The target is a DUF7674 family protein from Alphaproteobacteria, possibly a single domain of it.

Target sequence: MSAINISFCCHLAFIFPELLSLLEEHLKDNTGEILPHLLMYDYCQLVSNDLGNRPWHKELLHTLEKIYSETDDDISNLIAVSFIESIHFTNDLDNKYTSLLGPKLLKHYNLVFKGYKT

Starting binder, a nanobody numbered sequentially along its chain: QVQLQESGGGLVAAGGSLRLSCAASGNISSIRRMGWYRQAPGKERELVASINKFGSTSYADSVKGRFTISRDNAKNTVYLAMASLKPEDTAVYYCAALVMSISKDSSYPPGFTDYWGQGTQVTVSS

Computed backbone of the complex, before any changes:
Amino acid sequence: MSAINISFCCHLAFIFPELLSLLEEHLKDNTGEILPHLLMYDYCQLVSNDLGNRPWHKELLHTLEKIYSETDDDISNLIAVSFIESIHFTNDLDNKYTSLLGPKLLKHYNLVFKGYKT
Amino acid sequence: QVQLQESGGGLVAAGGSLRLSCAASGNISSIRRMGWYRQAPGKERELVASINKFGSTSYADSVKGRFTISRDNAKNTVYLAMASLKPEDTAVYYCAALVMSISKDSSYPPGFTDYWGQGTQVTVSS
């Protein structure tokens, strides 16, 4: 497990207290361990609840956009693969969800899912 | 690893109501989304409603305002409350669960598999 990725997941829950109960449940479900890719998936899915109508949703997505770089680093890979690509699993909410993304994250989502269509 | 048991289907007059239930058992902590699909004769299976682990819901346009999906976490059961039923709602309704495959040693994203119930018939007579 990557200590950098674990630290990042915890840091997000410190910045965004709305994630704390999810982190606690994750620890209970996974024998006290953090599985960063799973936790980031669950963070993505939590945001789909009342999507766009809670100020912390937009702030979280803005924070991820600021941190994300198109370089091959652990945190950017975690954001891309387990948060952004997980938007695909929000059913018919994916268009609304991606409309809230900044340009770097939107570019990544489109390269994976709209390039597939073309 | 996940079993889904539907109940609550049947015959109902147009304008009537039904409530479908889907009880999940097995590796329920790995379920990330549950929902209802339906398939009428000669048609493709379509999503009706879904609810994720955190309560976020999604509905097909054809059922918005008439159907409500809900979840009882203590019972691991998802409900579809169906009101103002129309003959075009006639179909076999399938419970489905999106189940995550967890690898404790993986640095990769989790995999996902859909599990399906056997289906329950809903027939709406005019």
């Amino acid at each position: 497990m990557s200590a950098i990725n674990i630290s990042f997941c915890c840091h997000l829950a410190f910045i965004f207290p709305e994630l704390l109960s999810l982190l606690e449940e994750h620890l209970k479900d996974n024998t006290g361990e953090i599985l960063p890719h799973l936790l980031m998936y669950d963070y993505c899915q939590l945001v789909s609840n009342d999507l766009g109508n809670r100020p912390w949703h937009k702030e979280l997505l803005h924070t991820l956009e600021k941190i994300y770089s198109e370089t091959d680093d652990d945190i950017s890979n975690l954001i891309a693969v387990s948060f952004i690509e997980s938007i695909h699993f929000t059913n018919d909410l994916d268009n609304k969800y991606t409309s809230l993304l900044g340009p770097k994250l939107l570019k990544h989502y489109n390269l994976v899912f709209k390039g597939y269509k073309t | 690893q996940v079993q889904l048991q539907e109940s609550g289907g049947g015959l109902v007059a147009a304008g009537g109501s039904l409530r479908l239930s889907c009880a999940a058992s097995g590796n329920i902590s790995s379920i990330r989304r549950m929902g209802w699909y339906r398939q009428a004769p000669g048609k493709e299976r379509e999503l009706v409603a879904s609810i994720n682990k955190f309560g976020s819901t999604s509905y097909a346009d054809s059922v918005k305002g008439r159907f409500t999906i809900s979840r009882d976490n203590a019972k691991n059961t998802v409900y579809l409350a169906m009101a103002s039923l129309k003959p075009e709602d006639t179909a076999v309704y399938y419970c489905a669960a999106l189940v995550m495959s967890i690898s404790k040693d993986s640095s990769y994203p989790p995999g996902f598999t859909d599990y399906w119930g056997q289906g329950t018939q809903v027939t709406v007579s005019s």

All structures and effects on binding described here are predictions, and none was measured in the laboratory.

The first round made the edit F54D in the binder's CDR2. Phe54 had rested against the target's helical residues Leu22, Asp42, Gln45 and Leu46, while its backbone hydrogen-bonded to the target's Asn49. Computed binding went down sharply, and the starting design was kept. The variant could not be placed on the target with confidence, so the reason has to be inferred from the old contacts. Aspartate is too small and polar to cover the leucines as a phenyl ring does, and it would bring a negative charge close to the target's Asp42.

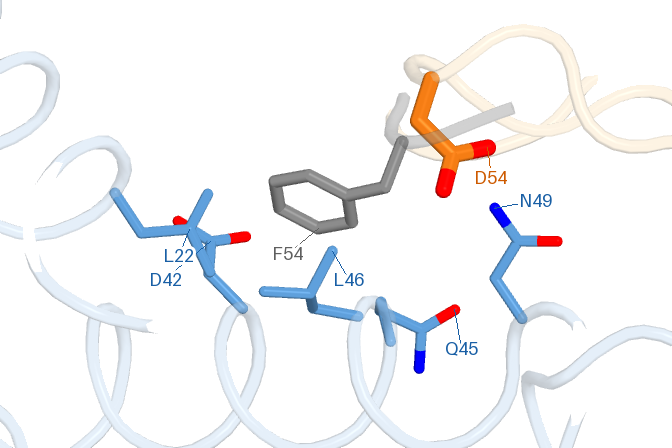
The F54D edit beside the target's Leu22, Asp42, Gln45, Leu46 and Asn49, with the old side chain in gray, the new one in orange and target residues in blue. Throughout, dashed lines are the polar contacts of just the one model drawn; the text counts only contacts that most of the models share.

Next door, G55R replaced a binder glycine that only grazed the target's Asn49. This design ranked worse than the start and was dropped. It gave no reliable model of the complex either. Glycine allows backbone angles that other residues adopt poorly, so arginine may have strained the turn that presents the binder's Phe54.

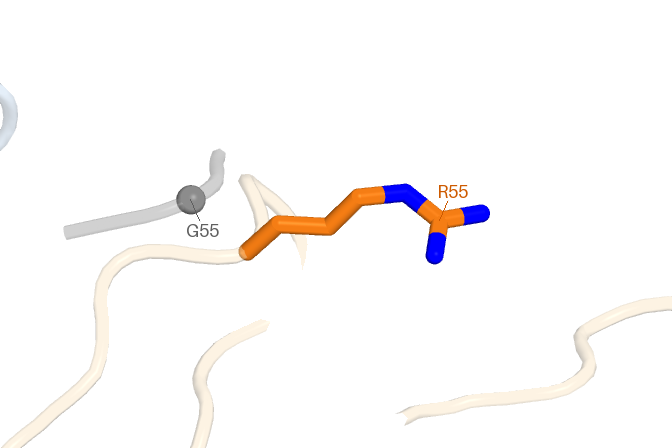
The G55R edit, with no target residue near enough to be drawn.

The third round combined F54K/T57W/M100Y. The binder's Phe54 occupied the patch around the target's Leu22 and Leu46, Thr57 had no lasting contact, and Met100 in CDR3 lay against the target's Leu38. The calculation strongly disfavored the combination, leaving the start as the best design so far. With no dependable pose and three simultaneous edits, the blame cannot be assigned. Still, both designs that replaced the ring with a charge, one negative and one positive, fared poorly, which is consistent with a need for nonpolar bulk at position 54.

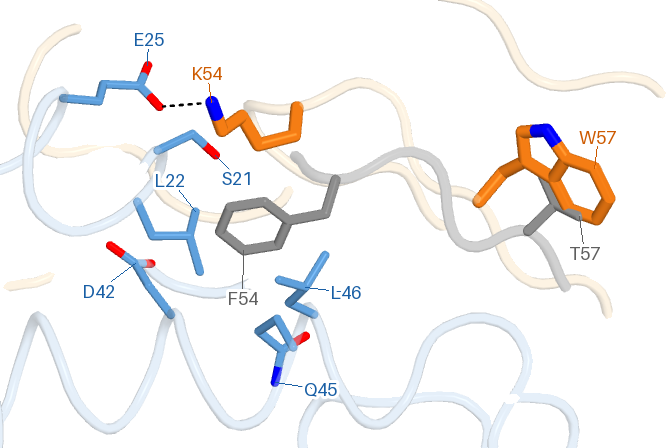
The F54K and T57W edits near the target's Leu22, Glu25, Asp42, Gln45 and Leu46.

Then came R33S/T57S/I102A. The binder's Arg33, in CDR1, had hydrogen-bonded to the backbone of the target's Phe89 and to Asn91, against which it also leaned. Binder Thr57 made no persistent contact, and Ile102 just brushed the target's Asn30, Leu35 and Leu38. The result ranked better, and all three edits were carried forward. Ser33 and Ala102 had no regular partners on the target, Ser57 lightly touched its Leu93, and the binder's Ser58 lost a hydrogen bond to the target's Asp92. These contacts do not explain the gain, and no single edit can be credited. Arg33's hydrogen bonds were at least dispensable in this combination.

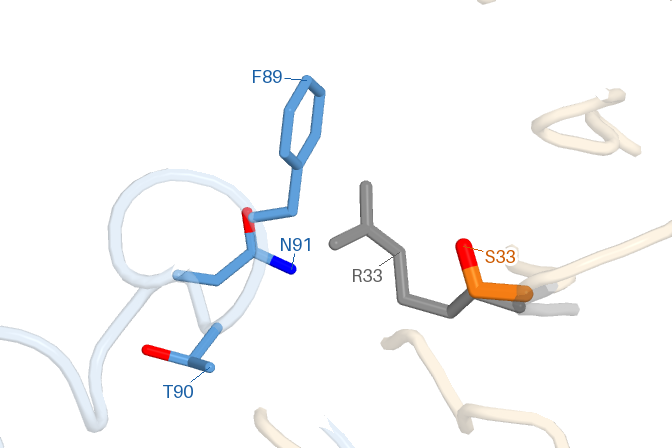
The R33S edit beside the target's Phe89, Thr90 and Asn91.

In round five, M100V shortened the binder's methionine that lay on the target's Leu38. Computed binding went up, making this the best design so far. Val100 kept the contact with Leu38 and also met the target's Tyr41, while the binder's Pro110 settled against the target's Ser82. A compact, branched side chain probably fits this hydrophobic helical surface more snugly, and it has less flexibility to give up than methionine. The bulkier tyrosine tried here earlier came with other edits, so it did not establish a size limit.

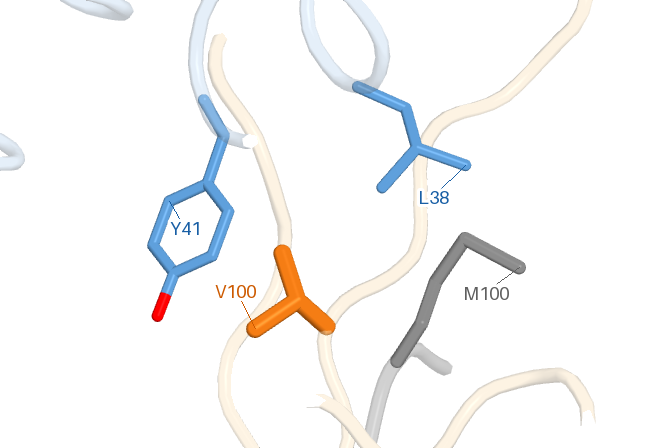
The M100V edit with the target's Leu38 and Tyr41.

The following round introduced N52H/K53Q/F112L. In CDR2, Asn52 had hydrogen-bonded to the target's Ser48, and Lys53 had formed a salt bridge with the target's Glu25. In CDR3, Phe112 had nestled against the target's Tyr41 and Phe89. The variant ranked far worse and was discarded, with its position on the target left uncertain. Each edit could plausibly have contributed: histidine changes the hydrogen-bond geometry, glutamine removes the charge, and leucine offers less flat surface to aromatic neighbors.

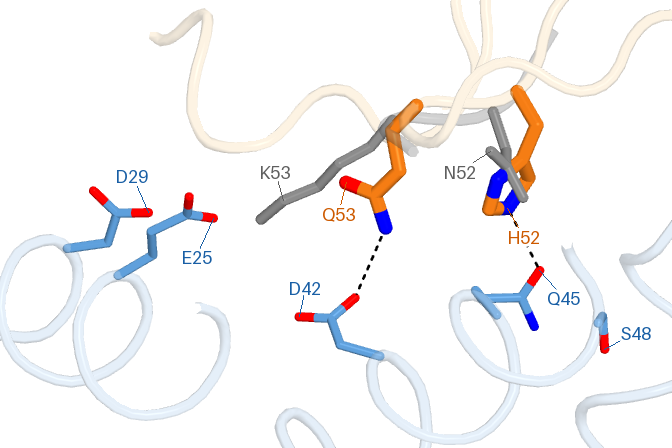
The N52H and K53Q edits near the target's Glu25, Asp29, Asp42, Gln45 and Ser48.

S56Q lengthened a CDR2 serine that both touched and hydrogen-bonded to the target's Ser48. The ranking hardly moved, so the serine stayed. Gln56 lay against the target's Ser48 and Leu93 but lacked the hydrogen bond. The binder's Ser58 and the backbone of its Tyr59 picked up contacts with the target's Asp92, while its Pro110 left the target's Ser82. Gains and losses seem to have roughly cancelled.

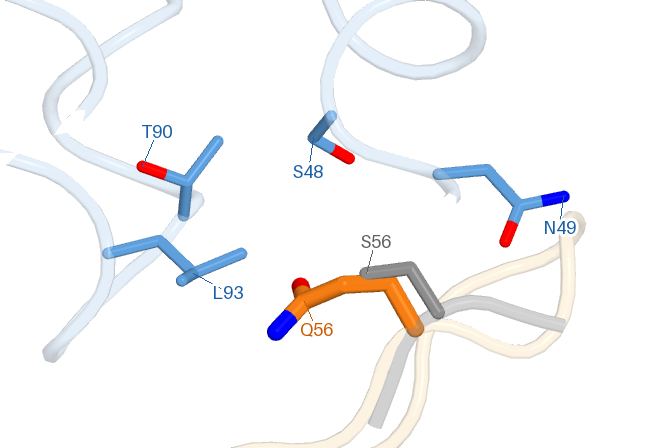
The S56Q edit among the target's Ser48, Asn49, Thr90 and Leu93.

Round eight tested P110L in CDR3, where the proline had sat against the target's His37 and Ser82. The calculation favored this edit, and it joined the best design so far. Leu110 retained His37 and, in place of Ser82, reached the target's Leu38 and Tyr41, the same residues that the binder's Val100 covered. Leucine extends farther from the backbone than the proline ring, so it likely buried more of this nonpolar patch.

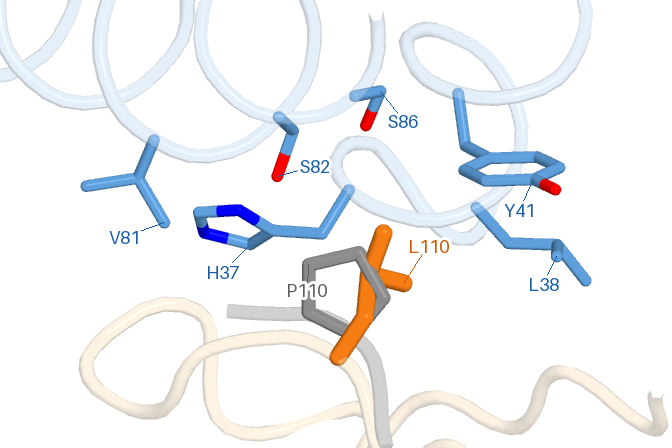
The P110L edit with the target's His37, Leu38, Tyr41, Val81, Ser82 and Ser86.

The next design carried S58K/L98F/S107P. The binder's Ser58 had only skimmed the target's Asn91 and Asp92, Leu98 had pressed on the target's Phe89, and Ser107 had no stable partner. Computed binding was essentially unchanged, and none of the edits was kept. Lys58 lay along Asn91 and Asp92 without forming a salt bridge, Phe98 still met Phe89, and Pro107 made no regular contact. The binder's Ser29 gained a contact with the target's Asp29, but hydrogen bonds from the binder's Ser50, Asn52 and Phe54 backbone to the target's Asn91, Ser48 and Asn49, respectively, disappeared. Any benefit of the larger side chains may have been offset by this loosening of CDR2.

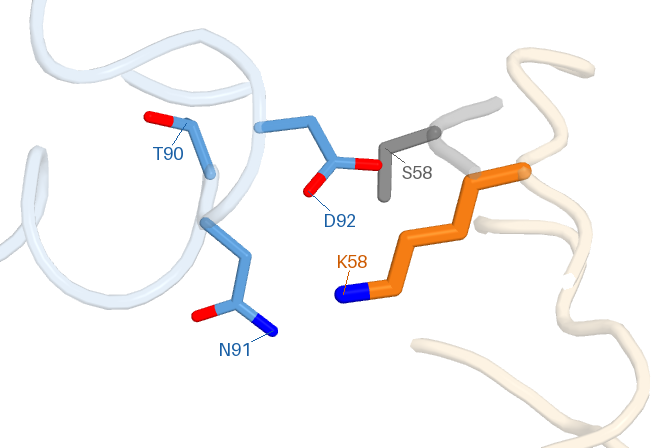
The S58K edit beside the target's Thr90, Asn91 and Asp92.

S58T then changed the same binder serine alone, at its glancing contact with the target's Asn91 and Asp92. It ranked about level with the best design so far and was not adopted. Thr58 sat more firmly on both residues, but the binder's Lys64 and Lys104 lost their salt bridges to the target's Asp92 and Glu33. Closer contact with this polar loop apparently brought no net benefit.

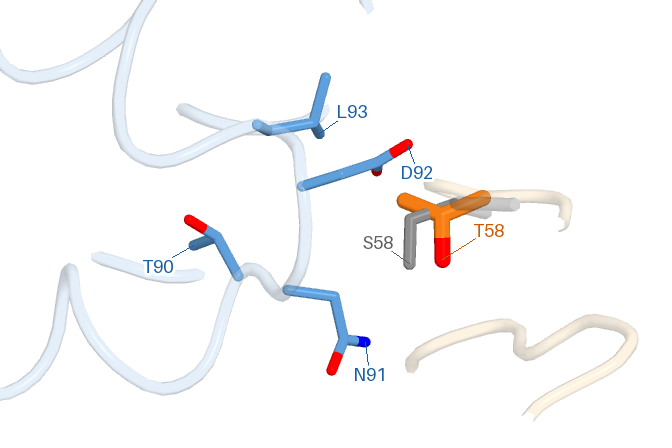
The S58T edit near the target's Thr90, Asn91, Asp92 and Leu93.

In round eleven, S106G removed the side chain of a CDR3 serine that had no consistent contact with the target. The calculation was indifferent, and Ser106 remained. Gly106 also stayed clear, although the binder's Leu110 added a contact with the target's Ser82. The serine's hydroxyl presumably contributed little to the interface.

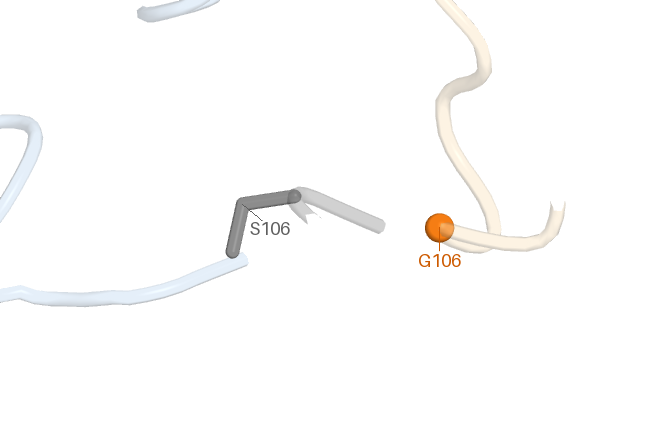
The S106G edit, with the old binder overlaid on the new pose and no target residue close enough to show.

R32V/D105L/P109Y followed. The binder's Arg32 had lain against the target's Tyr41 and Asp42 and formed a salt bridge with the latter. Binder Asp105 had no lasting contact, and Pro109 only grazed the target's Val81. Computed binding fell steeply, and the edits were set aside. No trustworthy pose emerged. Losing Arg32 is the most obvious suspect, because valine has neither its reach nor its charge, but the other two edits could also have disturbed CDR3.

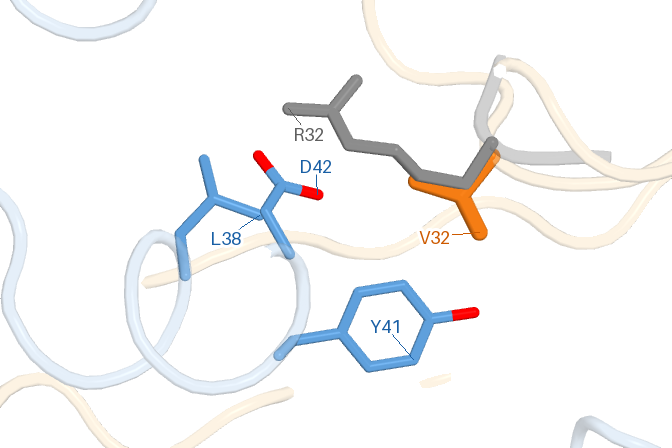
The R32V edit beside the target's Leu38, Tyr41 and Asp42.

S58G returned to the binder serine that brushed the target's Asn91 and Asp92. The design ranked much the same, so serine was retained. Gly58 kept only a faint contact with Asp92. Since glycine, threonine and, in combination, lysine had all left the ranking about level, this position appeared to depend little on its side chain.

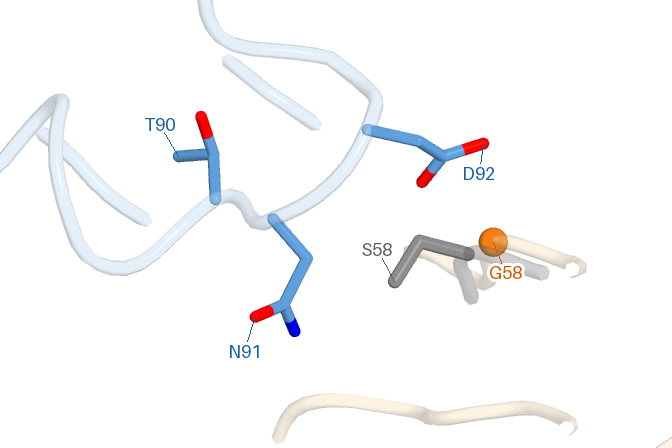
The S58G edit with the target's Thr90, Asn91 and Asp92.

Round fourteen made D105E at a CDR3 aspartate with no regular partner on the target. Computed binding held steady, and the edit was not taken up. Glu105 found no partner either, as might be expected when the same charge is moved slightly farther out at a site away from the interface.

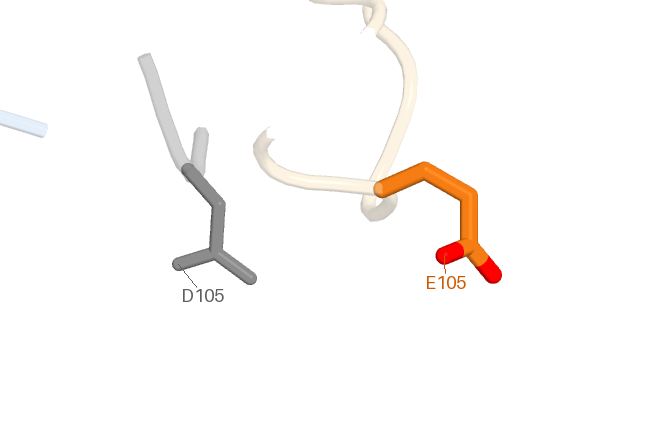
The D105E edit, with the old binder superposed on the new pose and no target residue within drawing range.

Y108N exchanged a CDR3 tyrosine, also without a persistent target contact, for a smaller polar residue. The calculation neither favored nor disfavored it, and the tyrosine stayed. Asn108 did not engage the target, and the binder's Lys104 lost both its salt bridge to the target's Glu33 and its contact with Leu35. That this cost so little suggests that the Lys104 contacts were peripheral.

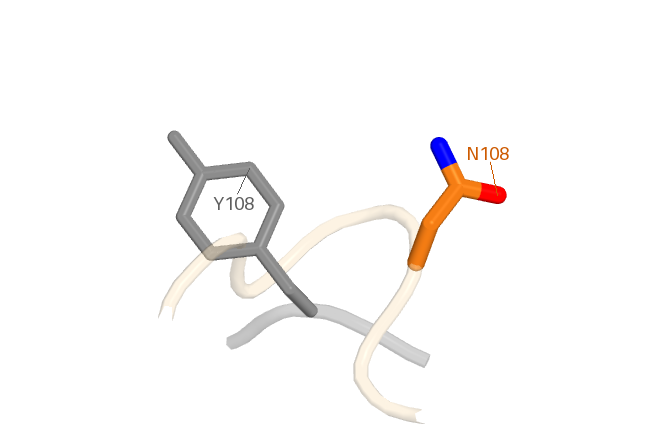
The Y108N edit, with no target residue close enough to appear.

The best design overall was the one from round eight, carrying R33S/T57S/M100V/I102A/P110L. It ranked far better than the start, and its interface was predicted with confidence.

Final binder sequence: QVQLQESGGGLVAAGGSLRLSCAASGNISSIRSMGWYRQAPGKERELVASINKFGSSSYADSVKGRFTISRDNAKNTVYLAMASLKPEDTAVYYCAALVVSASKDSSYPLGFTDYWGQGTQVTVSS

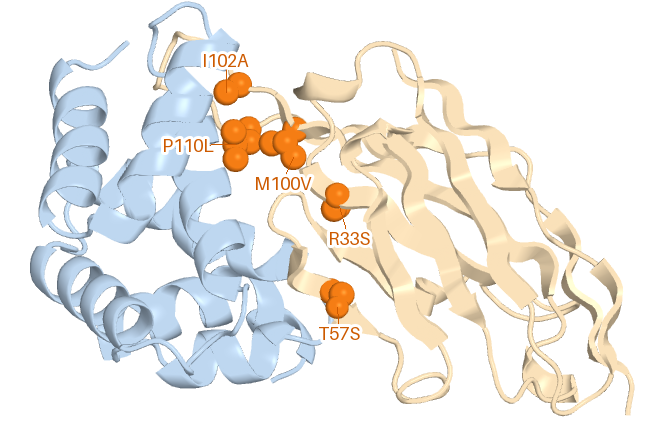
The whole final complex, with the target in pale blue, the binder in pale orange and the side chains that differ from the start as orange spheres.

For this target, the predictions favored hydrophobic cover on two neighboring surfaces. One, around the target's Leu22 and Leu46, suited the aromatic ring of the binder's Phe54, with glycine kept at position 55. The other, spanning the target's His37, Leu38, Tyr41 and Phe89, was covered by the binder's Leu98, Val100, Leu110 and Phe112. The only single edits that raised computed binding both put branched aliphatic side chains on the target's Leu38 and Tyr41.

Around these surfaces, the favored designs paired the binder's Arg32 and Lys53 with the target's Asp42 and Glu25, and used the binder's small polar Ser50, Asn52 and Ser56 to hydrogen-bond to the target's Asn91 and Ser48. Binder positions 56, 58, 105, 106 and 108 tolerated the single edits tried, with no predicted gain. The predictions argued against a charge at position 54 and arginine at position 55. They also suggested caution in replacing the binder's Arg32, Asn52, Lys53 or Phe112, although those residues were only ever changed in combination.